Scientist: The target is a DUF739 family protein: MAFNYSKLRGRIIEKYGSQTDFAKAFGCSDRTLSLKMTGKRPWKQIEILKAIKLLDLSEDDIQDYFFALEVQNI

The starting design is an antibody Fv: VH: EVQLVQSGAEVKKPGASVKVSCKASGYTSDGLYIHWVRQAPGQGLEWIGGIQPVKGEAVYRRKFQGRVTMTADTSTSTVYMELSSLRSEDTAVYYCARTNIYGAFGVWGQGTLVTVSS VL: DVQVTQSPSSLSASVGDRVTITCRSSQSIYDEDEENFLSWYLHKPGKAPQLLIYEASNRASGVPDRFSGSGSGTDFTLTISSLQPEDFATYYCMQLSEDSVTFGQGTKVEIK

Structure prediction before any mutation:
């Protein structure tokens, strides 16, 4: 199951200006964040909670930001 | 308001399996974990594991690994915990609980008594 | 594995007393961002646990002002400033970690 992180990426840029600056605040390397944003490394429970706080998101945002399914054209 | 409603009490023999359900209602977000916690008579609260309902990914306490399986059905907003190879020490009240965005269990199910007796 | 040690295991107190319960984690889940994933619960026989405090110090909705939490890192405290008859119950701390959840052993608060 592939997830679309485009909304999350946009919010990261909006709030922090770059993925590098967000990664610093989040407490991981640029490589680790890149792997998470491309679906090659999971977002764990604590990581989602931390990201929600750093990005000033609400509970209602979680599905759209972390669990939006990748839509494939037919 | 979010509610978690669990399936009814169960009586099982040693060696059997039990499957407890936990249905969420009154709720619009399903991205956070549902956890299972039990309390045996005279004992404290004991975490069993948790599941992320959208991905169906579960984490289990090592003590239960190999005996517990957690699954989710997002179409019915229901999660399940199945515990196999039951022993008398598995007699307990089993709770489901939902994590909130602050990392706490804000909503709990009513509990399901599972009795394991010969 | 994260270990969480709660103390005392039980105590007796009178209505109006100040009660203090401590919780110590074997490792901090805080990084320098000051987030505590430690919470406190009240549990009475026959009822589901009830959230009192989240993130170490924030009262959950509907929880009376006499309940307060403090602490950071590995040492955390729940305080009941003036014990009421309905407060006699078992109290648990809980730490959320990366891959697990850990409850303290519980503190039974009994009225003298």
């Amino acid at each position: 199951m592939a997830f679309n992180y485009s909304k999350l990426r946009g919010r990261i840029i909006e709030k922090y200006g770059s993925q590098t600056d967000f990664a610093k605040a989040f407490g991981c390397s640029d490589r680790t964040l890149s792997l998470k944003m491309t679906g090659k490394r999971p977002w764990k429970q604590i990581e989602i909670l931390k990201a929600i706080k750093l990005l000033d998101l609400s509970e209602d945002d979680i599905q759209d930001y972390f669990f939006a399914l990748e839509v494939q054209n037919i | 308001e979010v509610q978690l409603v669990q399936s009814g009490a169960e009586v099982k023999k040693p060696g059997a399996s039990v499957k407890v359900s936990c249905k969420a209602s009154g709720y619009t977000s399903d991205g956070l974990y549902i956890h299972w916690v039990r309390q045996a008579p005279g004992q404290g609260l004991e975490w069993i594991g948790g599941i992320q309902p959208v991905k169906g990914e579960a984490v289990y306490r090592r003590k239960f690994q190999g005996r517990v399986t957690m699954t989710a059905d997002t179409s019915t907003s229901t999660v399940y915990m199945e515990l196999s190879s039951l022993r008398s020490e598995d007699t307990a009240v089993y709770y489901c609980a939902r994590t909130n965005i602050y990392g706490a269990f804000g909503v709990w199910g009513q509990g399901t008594l599972v009795t394991v007796s010969s | 594995d994260v270990q969480v040690t709660q103390s005392p295991s039980s105590l007796s107190a009178s209505v109006g007393d100040r009660v203090t319960i401590t919780c110590r984690s074997s490792q901090s889940i805080y990084d320098e961002d000051e987030e505590n994933f430690l919470s406190w619960y009240l549990h009475k026989p026959g009822k589901a646990p009830q959230l009192l405090i989240y993130e170490a110090s924030n009262r959950a909705s509907g929880v009376p002002d006499r309940f307060s939490g403090s602490g950071s890192g590995t040492d955390f405290t729940l305080t009941i400033s003036s014990l009421q008859p309905e407060d006699f119950a078992t109290y648990y701390c809980m730490q959320l970690s990366e891959d697990s959840v850990t409850f303290g052993q519980g503190t039974k608060v009994e009225i003298k």

How does it sit?

Colleague: It has no reliable predicted position on the target. All structures and outcomes here are computed, with no experimental confirmation. Numbering runs sequentially along each chain.

Scientist: Any binding benefit from heavy-chain Y27K?

Colleague: Yes, a predicted benefit. The lysine, in CDR-H1, makes no consistent target contact, so contacts don't explain the gain. This candidate becomes the reference, the best design so far and the base for further mutation.

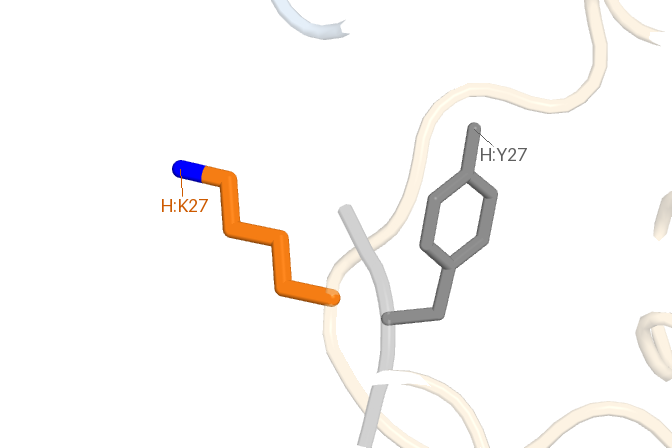
Heavy-chain Y27K, with the old binder overlaid on the new pose: old side chain gray, new orange, and no target residue (otherwise blue) within range. Each close-up shows one of several predicted models, with close polar atoms joined by dashes; the description keeps to bonds found in a majority of the models.

Scientist: How would you classify heavy-chain S29N, Y33N and K55R together?

Colleague: Predicted binding increases, and all three stay. In CDR-H1, N29 turns a glancing contact into a hydrogen bond to target E59's backbone, while N33 keeps tyrosine's packing against target Q45 and adds a hydrogen bond. In CDR-H2, R55 lies against target F3 and F67, as lysine does. Heavy-chain K27 also gains a salt bridge to target D60. The new polar bonds plausibly help, but no single mutation can take credit.

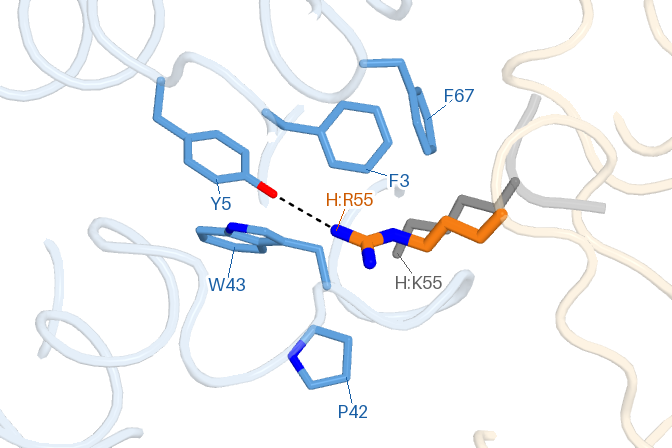
Heavy-chain K55R with target F3, W43 and F67.

Scientist: Should I worry about heavy-chain D30T and N100V with light-chain E32R?

Colleague: Yes, binding is predicted to worsen, so the reference stands. Both heavy-chain positions still only graze the target, and light-chain R32 loses faint contacts around target K50. Despite new contacts elsewhere, light-chain E98 loses its salt bridge to target K44, a possible cause.

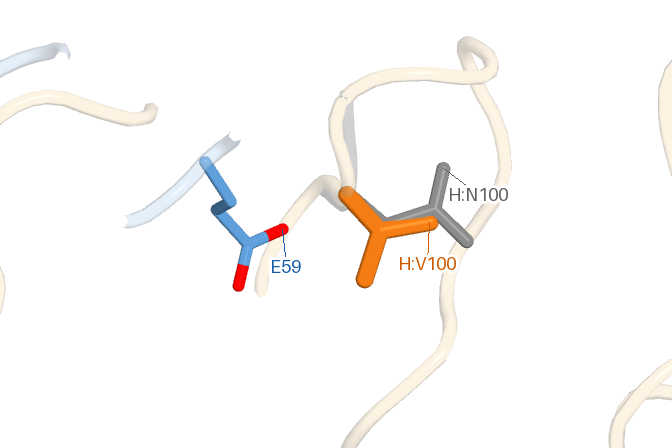
Heavy-chain N100V with target E59.

Scientist: Any gain from heavy-chain N29G and H35Q with light-chain E32N?

Colleague: None, they're a large predicted liability. CDR-H1 loses hydrogen bonds from position 29 to target E59's backbone and from position 35 to target Q45, which suggests those bonds matter. Light-chain position 32 gives up only marginal contacts.

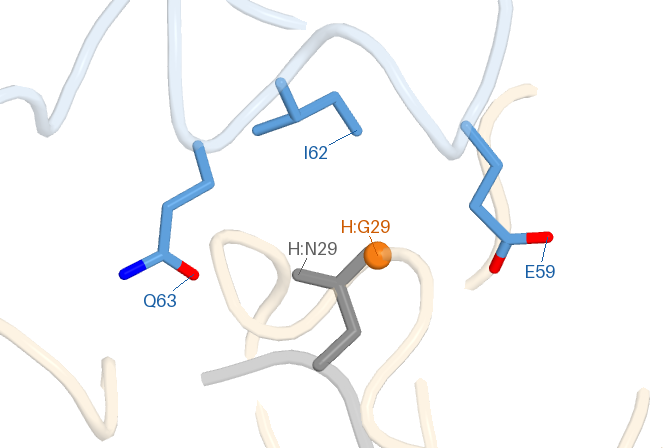
Heavy-chain N29G with target E59, I62 and Q63.

Scientist: Does binding rise, fall or hold with heavy-chain G31L and E57D?

Colleague: It falls sharply in the prediction, and the candidate cannot be placed reliably. In the reference, heavy-chain G31 hydrogen-bonds through its backbone to target Q63, while heavy-chain E57 has no stable contact. Leucine may crowd that close approach, though the mutations aren't separated here.

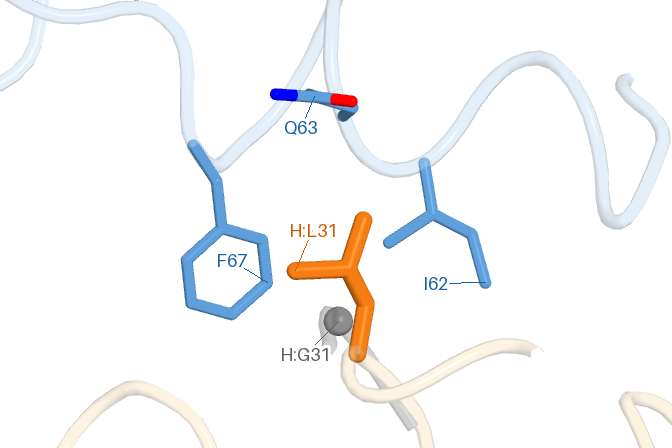
Heavy-chain G31L with target I62, Q63 and F67.

Scientist: Could heavy-chain I101W with light-chain F37Y wreck binding?

Colleague: Yes, predicted binding is far worse, with no dependable pose. The original CDR-H3 isoleucine rests against target I52 and E59, and the CDR-L1 phenylalanine against target I46 and L49. Larger side chains may fit this mostly hydrophobic helical surface poorly.

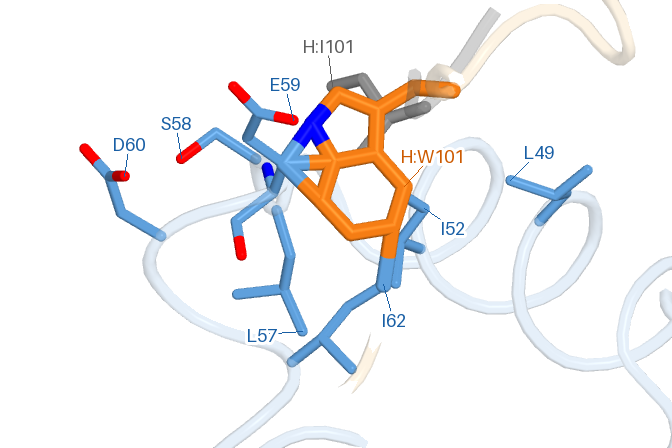
Heavy-chain I101W with target L49, I52 and E59.

Scientist: Do heavy-chain D30Q and R98K offer any benefit?

Colleague: No, they're a predicted liability. Position 30 still brushes target Q63, K98 in CDR-H3 preserves the salt bridge to target E59, and heavy-chain N29 adds packing there. The contacts leave the decline unexplained.

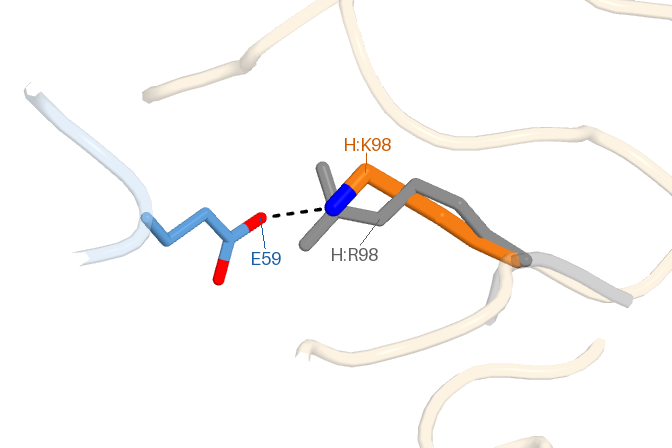
Heavy-chain R98K with target E59.

Scientist: Classify the effect of heavy-chain Q52L and A58T.

Colleague: Increased predicted binding, making this the reference. In CDR-H2, L52 only skims target Q45 and F67, where glutamine packs against F67, and T58, like alanine, has no lasting contact.

The gain may be indirect. Heavy-chain G31 and N33 form backbone hydrogen bonds to target Q45, and heavy-chain R55 bonds to target W43's backbone. That apparently outweighs losing N33's earlier bond, R55's packing against target F67, and heavy-chain V54's against target F3.

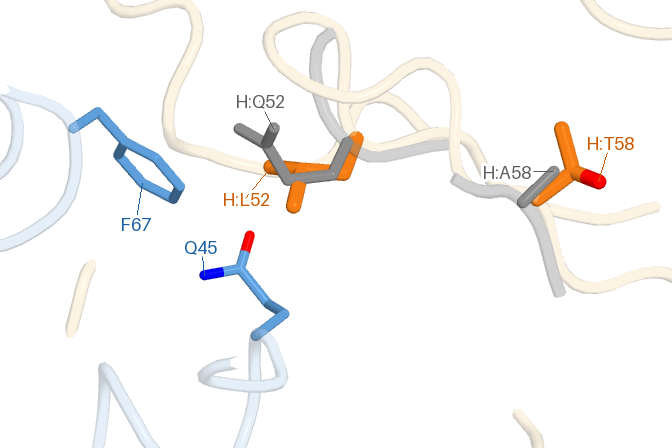
Heavy-chain Q52L and A58T with target Q45 and F67.

Scientist: Is heavy-chain E57D with light-chain E35D cause for concern?

Colleague: No, the pair is expected to enhance binding, and both carry forward. Heavy-chain position 57 still has no regular contact. The shorter light-chain D35 stays against target K50 but loses the salt bridge and its packing with target I46, while heavy-chain R55 regains target F67. These changes don't clearly explain the gain. Since E57D is tolerated here, heavy-chain G31L looks the likelier cause of the earlier drop.

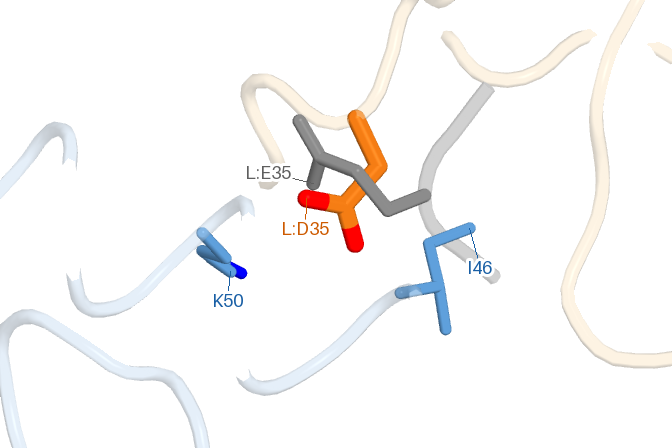
Light-chain E35D with target I46 and K50.

Scientist: Any benefit from heavy-chain D30T and V54M with light-chain D35R?

Colleague: None, modelled binding weakens. Heavy-chain T30 gains a hydrogen bond to target Q63, and M54 reaches target F3 as well as F67. Light-chain R35 leaves target K50 for K53 and the L49 backbone. However, light-chain E55 loses its salt bridge to target K53, perhaps disturbed by the added positive charge, and heavy-chain I101 comes off target S58.

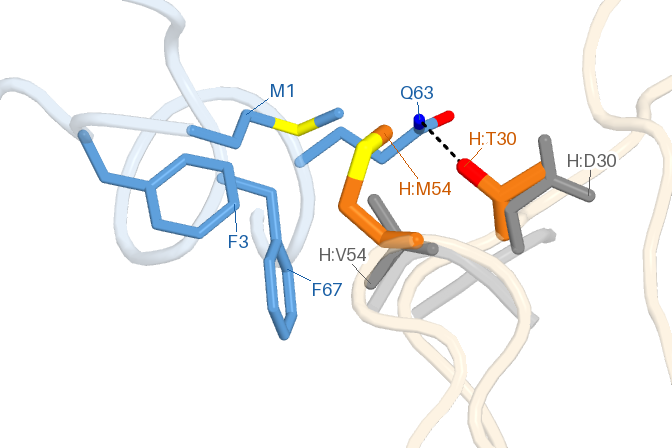
Heavy-chain V54M and D30T with target M1, F3, Q63 and F67.

Scientist: Which way does heavy-chain N100F move binding?

Colleague: Down, in the prediction. Asparagine at this CDR-H3 position grazes target L49, and the ring merely grazes L49 and E59. Neighbouring heavy-chain I101 loses its packing against target I52, so the bulk may disrupt a hydrophobic contact without replacing it.

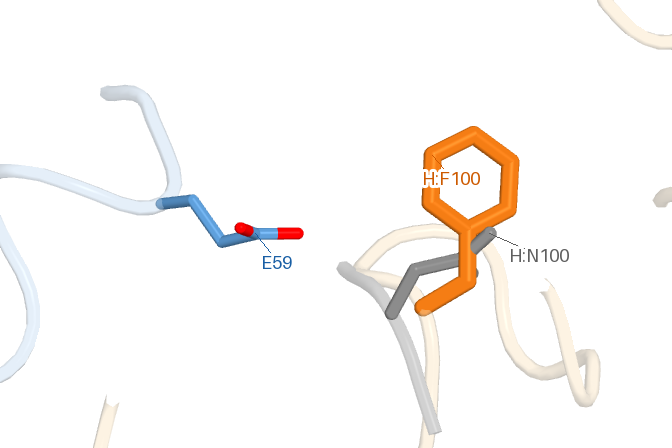
Heavy-chain N100F with target E59.

Scientist: Should heavy-chain L32N with light-chain E34Q worry me?

Colleague: Yes, binding is predicted to worsen greatly, and the pose becomes uncertain. In the reference, the leucine sits against target E59 and I62, and the glutamate forms a salt bridge with target K50. Neutral amides remove hydrophobic surface and charge, and either loss could be responsible.

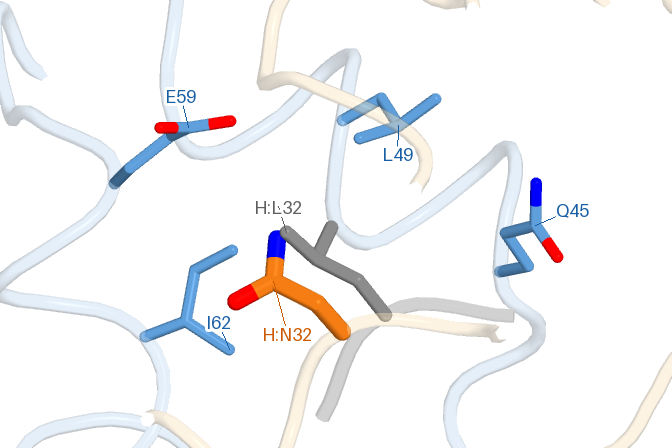
Heavy-chain L32N with target Q45, L49, E59 and I62.

Scientist: Is anything gained by heavy-chain N29S and I101Q?

Colleague: No, they're a severe predicted liability, leaving no trustworthy pose. Serine may be too short for asparagine's bond to target E59's backbone, and glutamine too polar to replace isoleucine against target I52, S58 and E59.

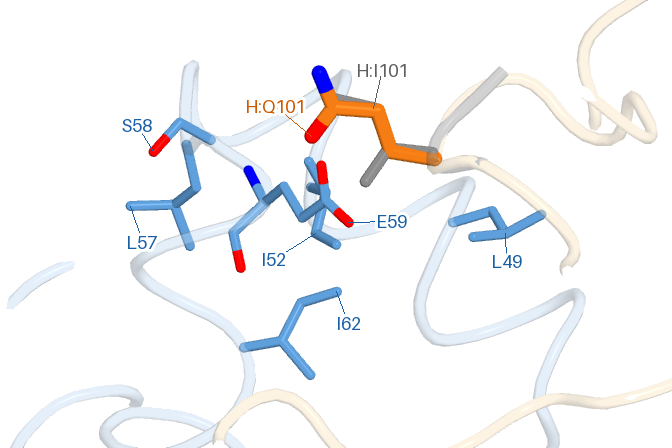
Heavy-chain I101Q, overlaid on the earlier design's pose, with target I52, S58 and E59.

Scientist: How do you classify heavy-chain R98Y with light-chain F37Y?

Colleague: Decreased predicted binding. Heavy-chain Y98 loses the salt bridge to target E59, light-chain Y37 keeps target I46 but loses L49, and heavy-chain I101 leaves target S58. A new salt bridge from light-chain D35 to target K53 apparently doesn't compensate.

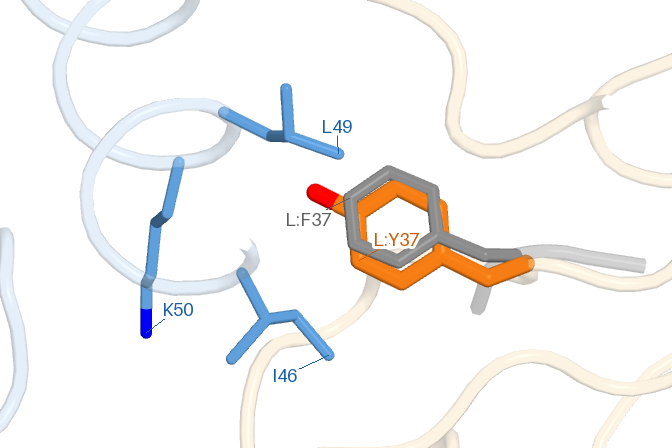
Light-chain F37Y with target I46, L49 and K50.

Scientist: Might light-chain D33F and E98D damage binding?

Colleague: No, they're predicted to enhance it, and this candidate becomes the reference. In CDR-L1, an aspartate that hardly reaches target K50 gives way to a ring lying against target A25 and L54. In CDR-L3, D98 sheds glutamate's packing but retains the salt bridge to target K44. Light-chain D99 gains packing against target Q45 and I46 and a bond to Q45's backbone, though heavy-chain I101 loses target S58. Both the hydrophobic cover and the closer CDR-L3 fit could contribute.

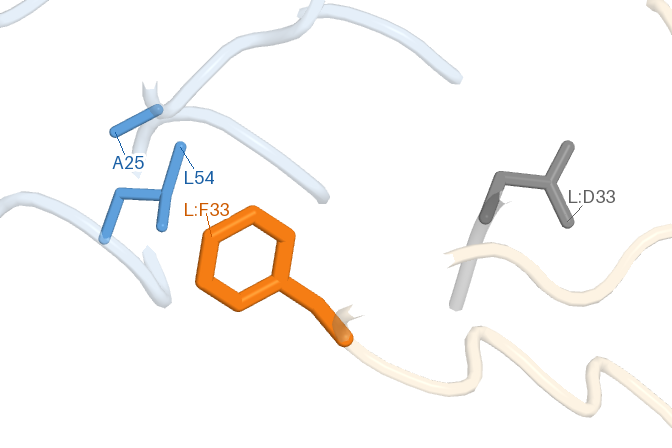
Light-chain D33F, with the old binder overlaid on the new pose, beside target A25 and L54.

Scientist: Any benefit from heavy-chain V54L with light-chain D98Q?

Colleague: None, predicted binding is much worse. Leucine keeps valine's contact with target F67, but glutamine trades the salt bridge to target K44 for packing against I46. Light-chain D99 takes over that bridge and loses its bonds to the target's Q45 and I46 backbone. That rearrangement may be the cost, even though light-chain F33 adds contact with target E47.

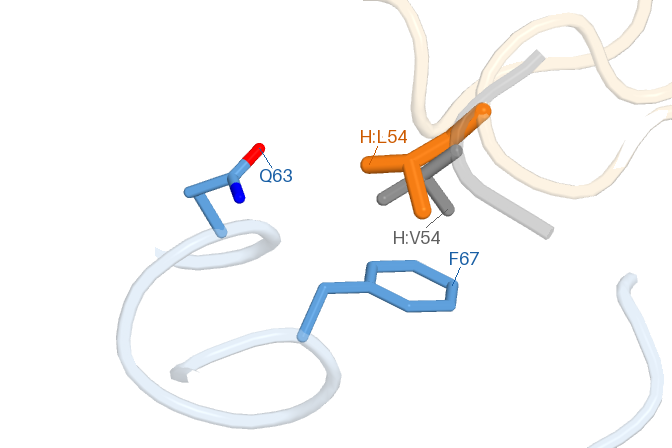
Heavy-chain V54L with target Q63 and F67.

Scientist: Which design comes out best overall?

Colleague: The one carrying heavy-chain Y27K, S29N, Y33N, Q52L, K55R, E57D and A58T with light-chain D33F, E35D and E98D. It has a confidently modelled interface and far better predicted binding than the start.

Its sequence is: VH: EVQLVQSGAEVKKPGASVKVSCKASGKTNDGLNIHWVRQAPGQGLEWIGGILPVRGDTVYRRKFQGRVTMTADTSTSTVYMELSSLRSEDTAVYYCARTNIYGAFGVWGQGTLVTVSS VL: DVQVTQSPSSLSASVGDRVTITCRSSQSIYDEFEDNFLSWYLHKPGKAPQLLIYEASNRASGVPDRFSGSGSGTDFTLTISSLQPEDFATYYCMQLSDDSVTFGQGTKVEIK

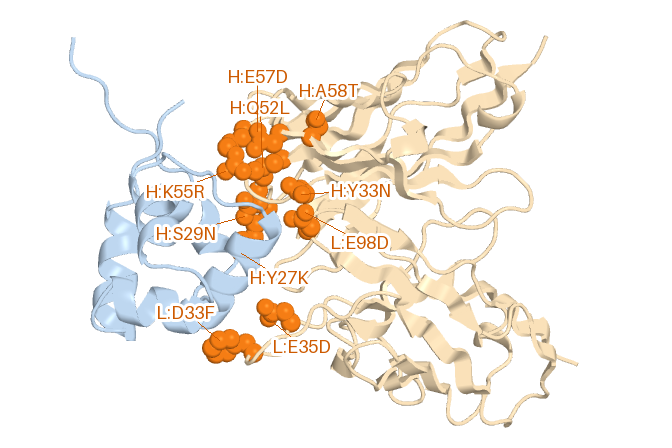
The final complex, target pale blue and binder pale orange, with side chains that differ from the start as orange spheres.

Scientist: So what does this target want from a binder?

Colleague: The predictions favor complementary charges: basic heavy-chain K27 and R98 opposite target D60 and E59, and acidic light-chain E55 and D98 opposite target K53 and K44.

They also favor hydrogen bonds involving backbone, mostly from compact residues. Heavy-chain N29 bonds to target E59, heavy-chain G31 and N33 to target Q45, and light-chain D99 to target Q45 and I46.

Hydrophobic side chains cover the helices, with aliphatic heavy-chain L32 and I101 on target I62 and I52, and aromatic light-chain F33 and F37 on target A25, L54, I46 and L49. Heavy-chain L52, V54 and the long R55 gather around target F67.

The predictions disfavor phenylalanine at heavy-chain 100. Less certainly, because those mutations come in groups, they disfavor bulk at heavy-chain 31, a polar residue at heavy-chain 32, a larger or polar one at heavy-chain 101, tyrosine at light-chain 37, and removing the charge at position 98 of either chain.